Designing a nanobody against a bacterial thymidine kinase

Target, bacterial thymidine kinase: MAKLYFRYGVMGSSKTANALMVRYNYEERGQEALLVKPAIDQRDGARFVASRAGLSNPCIYFSDLRAMSPEELKPYACVIVDEAQFLSKEEVQYLTHLVDDLNLPVICYGLRADFRGDLFPGSQELLSCADIIEEIKTICWCGKKATCNARFDAQGHVLKEGEQVVLGANDQYIGLCRKHWKEGNLGPDWRKTLPGEAE

Starting nanobody, numbered sequentially along the chain: QVKLQESGGGLVQPGESLTLSCAVSVRLSRIVEMGWYRQAPGKQREMVASIKRSGRTLYLDSVKGRFTVSRDNTKNTVKLQMNSLKPEDTAIYYCNANVPERGEFYNYWGQGTQVTVSS

The two are predicted to dock like this:
Amino acid sequence: MAKLYFRYGVMGSSKTANALMVRYNYEERGQEALLVKPAIDQRDGARFVASRAGLSNPCIYFSDLRAMSPEELKPYACVIVDEAQFLSKEEVQYLTHLVDDLNLPVICYGLRADFRGDLFPGSQELLSCADIIEEIKTICWCGKKATCNARFDAQGHVLKEGEQVVLGANDQYIGLCRKHWKEGNLGPDWRKTLPGEAE
Amino acid sequence: QVKLQESGGGLVQPGESLTLSCAVSVRLSRIVEMGWYRQAPGKQREMVASIKRSGRTLYLDSVKGRFTVSRDNTKNTVKLQMNSLKPEDTAIYYCNANVPERGEFYNYWGQGTQVTVSS
């Protein structure tokens, strides 16, 4: 029987890489996985999902998924939703319909909470109704488990207030344990997490 | 290494047709999804049409009914038939191939071909 999964992690966890590996495993066996993202996420280009290595994969928007008939959907082995934190309650409820009525597995990847410590709407609904909830673990610079998302500016100042979603901003994100998130402490090597700041 | 070569672009009048072709250096059975993408000046690249290994197709809403993507496994080519062209279809059109290798997917892109629909 098909299940709804929510696999969450902080920034810097391997969420997107995990999602693409699931797609790879299905396609290698001659089955198709449908890769979906919300239209609000255009960072990787329209209708693409990119890993940290810069490799990208074609995907559809959630609105494209909604427009597909049951006959169009049934040949897929699963639906993979990246950036699921951005989904609305109604969109998550639609995913439960795919699972319950079409027997179509749905695997959602995303963040749990934003940089302010508040749940994203999609994450809140998935935590309430997913059949299987899994954490994709990573560590803070201090070695403890990272559980918080920190947003910081180009000068290394950790931000605690602002819009939940800011597209095109220069700010960066890193996963921290709760202690270091509260302190605004990015650790000694935070500059290495910046795009293009490799040694 | 997968190589893609587009052809068939050009200048046309509104309402006319063009056929774009993409020659691929590997068997199409190795490619899980082929697509046509376009980019107009000052805009983000957008998917126009794609065709999966299974033959299933997807289209941008604004081109549904006017454009048809198809493939020929014997010629290792993918085509985009563009009918009833409009000035807003003006863009550089790129062929894309999504290929699984060693646990990852790679995207290969052609160099692009210009399509211009005069206003």

Every structure and binding outcome here was computed, and nothing was measured.

1. The first round paired V32→S in CDR1 with K52→R in CDR2, and was predicted to be helpful. Valine had only rested against target E27, whereas serine hydrogen-bonded to both E27 and R23. Arginine kept the lysine's packing on target E32 and Y76 and reached the backbone of A33, though it brought positive charge near R23. The new polar contacts probably outweighed that repulsion, and the double variant became the current lead.

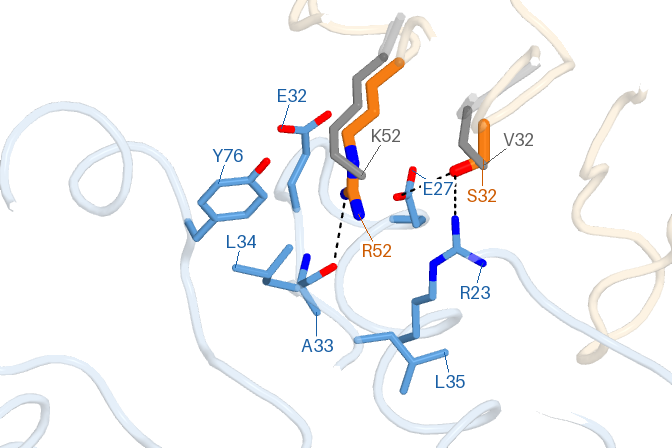
V32→S and K52→R near target R23, E27, E32, A33 and Y76, with old side chains gray, new ones orange and target residues blue. Only one of the repeated predictions is pictured each time, with dashes for its possible hydrogen bonds; the discussion ignores those that don't recur across predictions.

2. Swapping CDR2 arginines for leucine, R52→L and R56→L, was predicted to be harmful. L52 merely grazed target L34 and Y76 and could not hydrogen-bond to A33, while L56 left Y76 for M68. Binder S32 and S54 also lost their bonds to target R23 and E32, respectively. A new salt bridge from binder R53 to target E32 apparently did not compensate, and both swaps were dropped.

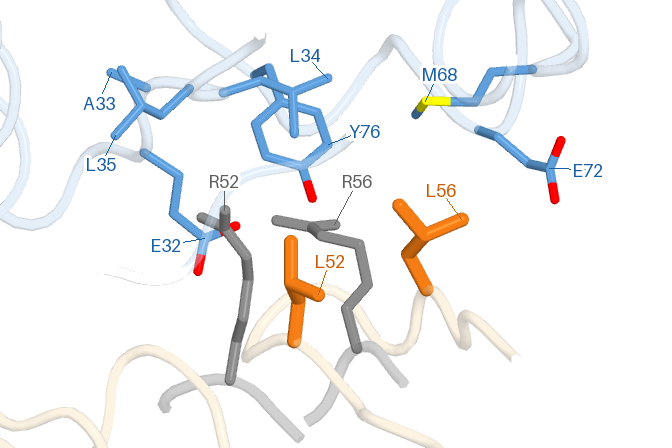
R52→L and R56→L beside target E32, L34, M68 and Y76.

3. E33→M in CDR1, together with R52→K, was also predicted to be harmful. Methionine still lay against target P58 but gave up the glutamate's salt bridge to R23. Lysine touched target E32 without the arginine's reach to A33 and Y76. Either swap could have been responsible, and the current lead stood.

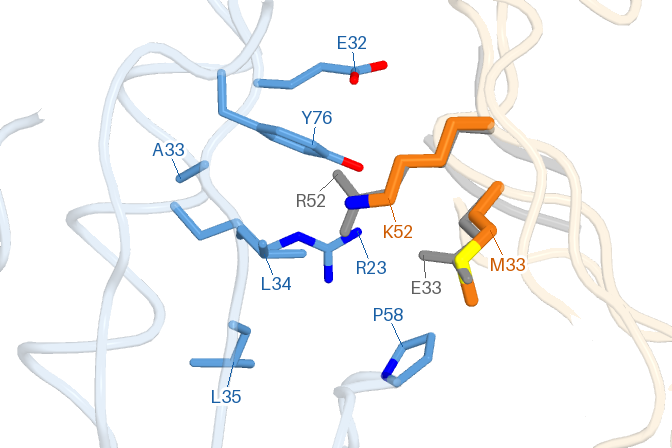
E33→M and R52→K with target R23, E32, A33, P58 and Y76.

4. The next round combined R53→G in CDR2 with G103→F in CDR3, a pair predicted to be harmful and so discarded. Glycine lost the salt bridge to target E27 and made no lasting contact in its place. F103 kept the backbone hydrogen bond to target Y24 and added packing against it. The missing charge pair seemed the likelier cost, though neither swap was tested alone.

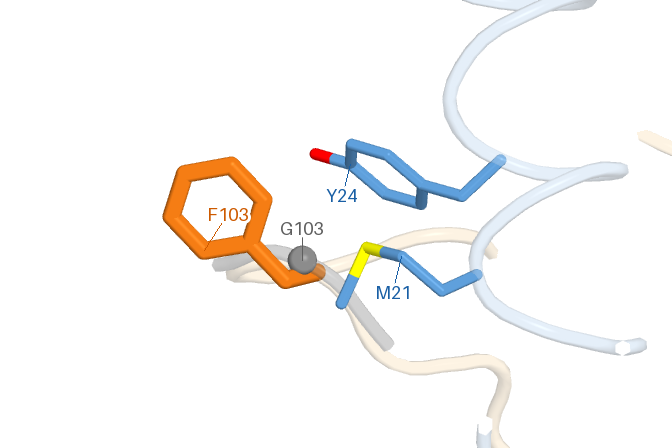
G103→F next to target M21 and Y24.

5. S32→P with N107→Y in CDR3 was predicted to be severely harmful and was set aside. The complex could no longer be modelled reliably, leaving only the old contacts to interpret. S32 had hydrogen-bonded to target R23 and E27, and N107 to target S56, including its backbone. Proline has no polar side chain and constrains a loop, while tyrosine is much larger than asparagine, so either might have disrupted the fit.

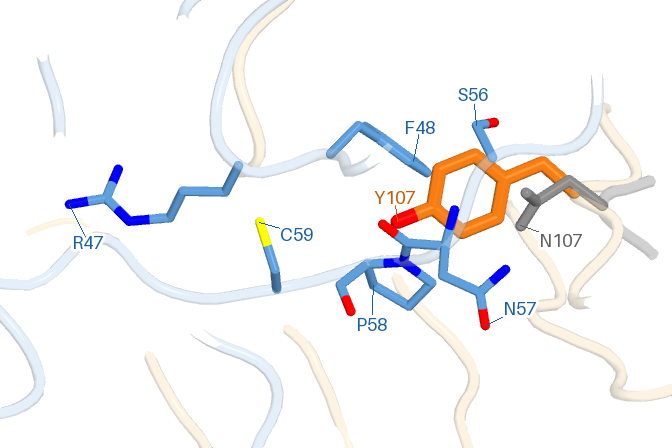
N107→Y, laid onto the earlier design's pose, near target F48, S56, N57 and P58.

6. On its own, N98→Y in CDR3 was predicted to be harmful. Asparagine had hydrogen-bonded to target R23 and touched P58. Tyrosine packed against R23, N57 and P58 and bonded to N57, but binder S32 lost its bond to R23 and binder E33 came off P58. The ring may have crowded its neighbours, and N98 stayed.

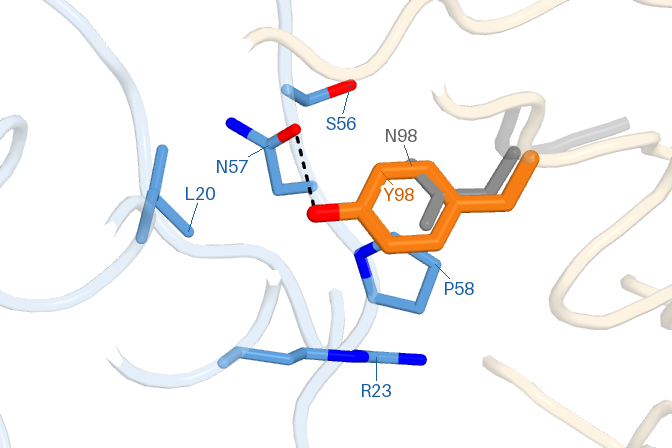
N98→Y among target R23, N57 and P58.

7. R102→N in CDR3 was predicted to be harmless but brought no gain, and was not kept. Both side chains only brushed target Y24, as expected of a peripheral position. The hydrogen bond from binder R56 to target Y76 disappeared too, which suggested that it mattered little.

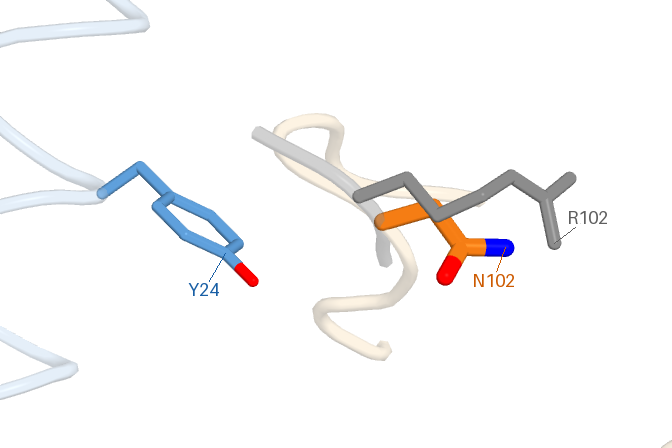
R102→N beside target Y24.

8. N98→T was likewise predicted to be harmless, leaving the current lead unchanged. Threonine stayed on target P58 without the hydrogen bond to R23. Binder S32 also lost its bond to R23, while N107 picked up target F48. Since round 6 had shed the same R23 bonds, bulk looked like the better explanation for the tyrosine's penalty.

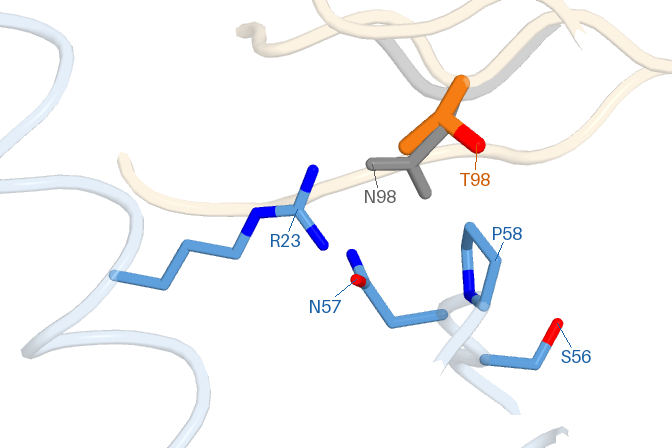
N98→T near target R23 and P58.

9. N98→D and F105→I, both in CDR3, were together predicted to be very harmful and were rejected. No trustworthy binding arrangement emerged. F105 had spread across target R23, Y24, E27 and N57, a surface that a smaller, branched isoleucine would struggle to cover. That was a plausible cause, but replacing the neutral N98 beside target R23 and P58 with an acid could also have contributed.

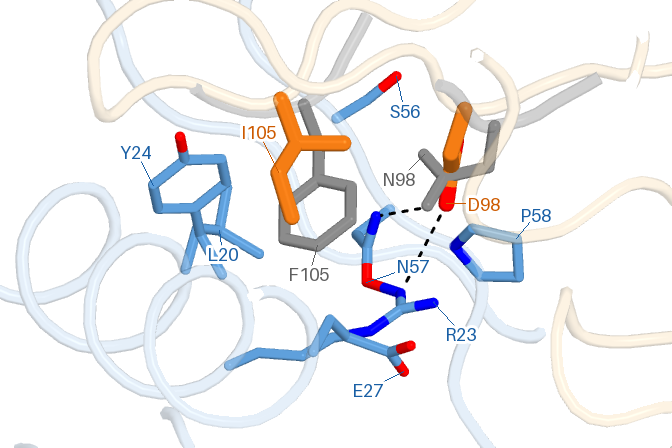
N98→D and F105→I with target R23, Y24, E27, N57 and P58.

10. R56→L returned, this time with E104→Y in CDR3, and the combination was predicted to be helpful. Leucine traded the hydrogen bond to target Y76 for packing against E32, P75 and Y76, and binder R52 gained a salt bridge to target E32. Tyrosine sat on target L55 as glutamate had, presumably a better match for that nonpolar side chain. Both swaps entered the current lead. In hindsight, the loss in round 2 may have owed more to R52→L.

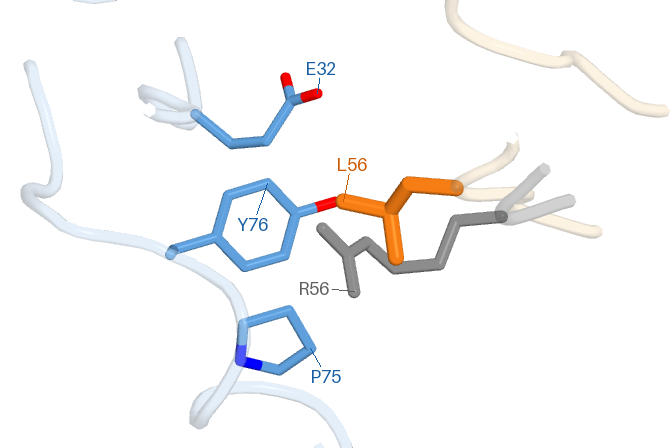
R56→L against target E32, P75 and Y76.

11. Introducing the aromatic pair S32→W and L56→Y was predicted to be severely harmful. The model gave no dependable placement for the nanobody. Tryptophan may have been too large for the serine's site by target R23 and E27, or tyrosine for the leucine's site on E32, P75 and Y76. Neither went forward.

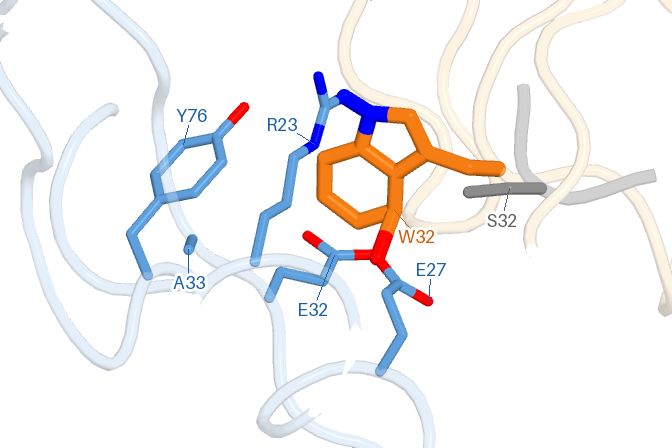
S32→W near target R23, E27 and E32.

12. The single swap E33→I was predicted to be very helpful and gave a new current lead. Isoleucine kept the packing on target P58 while surrendering the salt bridge to R23. Binder E46 and M47 now met target G45, the latter backbone to backbone, and S54 hydrogen-bonded to target Y76. Binder R52 lost both its proximity to R23 and its salt bridges to target E27 and E32. A branched nonpolar residue on P58 seemingly let the nanobody settle better, and the lost E33 salt bridge now looked a poor explanation for round 3.

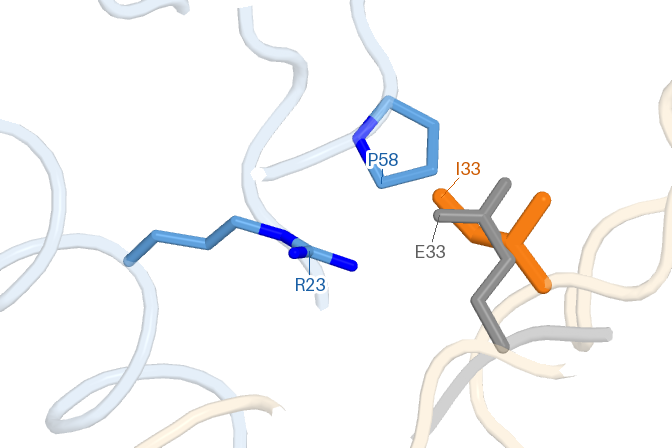
E33→I beside target R23 and P58.

13. S32→A, along with the reversion Y104→E, was predicted to be harmful, so the current lead held. Alanine could not keep the hydrogen bond to target R23 and made only glancing contact there, while glutamate still touched target L55. Binder S54 lost its bond to target Y76, and P100 came off target E27. The result fitted a preference for a polar residue at binder position 32, tyrosine at 104, or both.

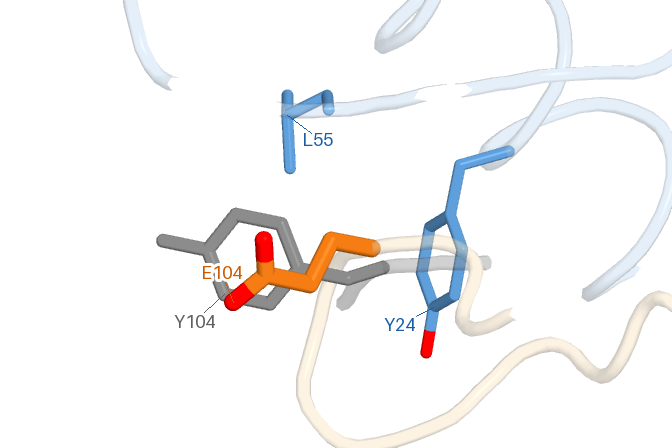
Y104→E near target Y24 and L55.

14. S32→N alone was predicted to be helpful, and the current lead took it up. Serine had been hydrogen-bonding to target R23, and asparagine held that bond while also reaching target E32. Its longer amide can both accept and donate, which probably suited these oppositely charged neighbours. In CDR3, F105 exchanged packing on target N57 for a backbone hydrogen bond, and N107 lost its bond to the target S56 side chain.

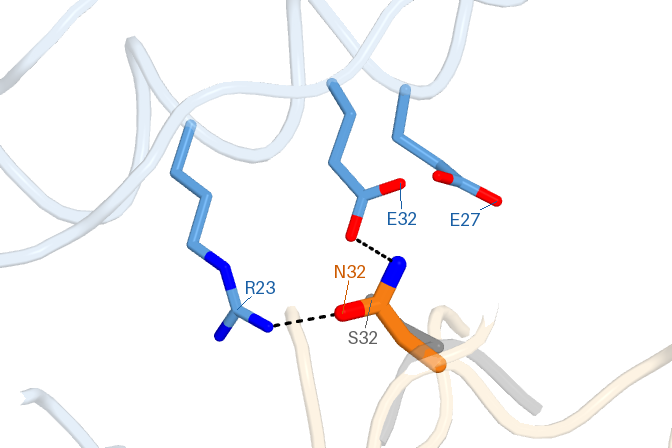
S32→N among target R23, E27 and E32.

15. N32→F was predicted to be very harmful and was not adopted. The ring packed against target R23 and E32 but could not replace the amide's hydrogen bonds, and binder E46 lost touch with target G45. Covering charged groups with a bulky nonpolar side chain was the likely cost.

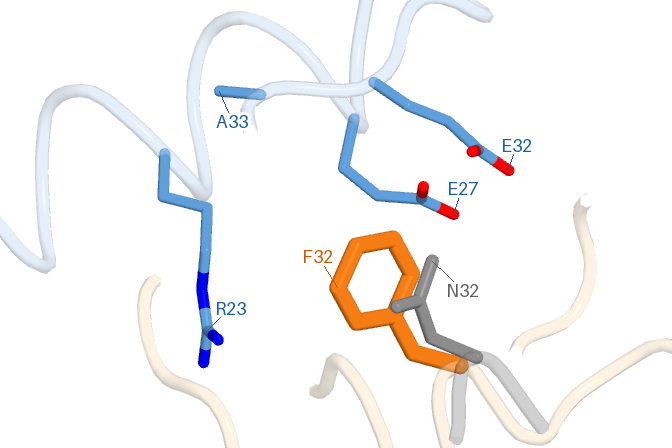
N32→F against target R23, E27 and E32.

The best design came from round 14. It carried V32→N, E33→I, K52→R, R56→L and E104→Y, and was predicted to be far better than the start, with a confidently modelled interface.

Final nanobody: QVKLQESGGGLVQPGESLTLSCAVSVRLSRINIMGWYRQAPGKQREMVASIRRSGLTLYLDSVKGRFTVSRDNTKNTVKLQMNSLKPEDTAIYYCNANVPERGYFYNYWGQGTQVTVSS

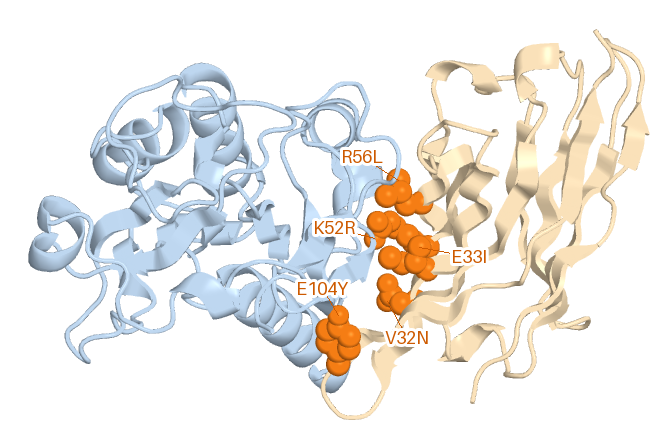
The whole final complex, with the target pale blue, the binder pale orange and side chains that differ from the start as orange spheres.

For this target, the predictions favored a compact polar residue at binder position 32, best of all asparagine between target R23 and E32, and isoleucine at 33 on target P58. Binder position 98 accepted asparagine or threonine, and 102 appeared to matter little.

Evidence from paired swaps was less direct. It favored keeping binder R53 opposite target E27, F105 across target R23, Y24 and E27, and N107 against the target S56 backbone. It also supported Y104 on target L55, and L56, which ended up on target M68. R52 belonged to a helpful pair but made no steady contact in the final model. Framework Y37 and W109 on target F48, and M47 by target G45 and R47, completed the site without being varied.

The predictions argued most clearly against aromatic bulk at binder positions 32 and 98. They also cautioned against proline at 32, and against preserving a salt bridge, like that of binder E33, for its own sake.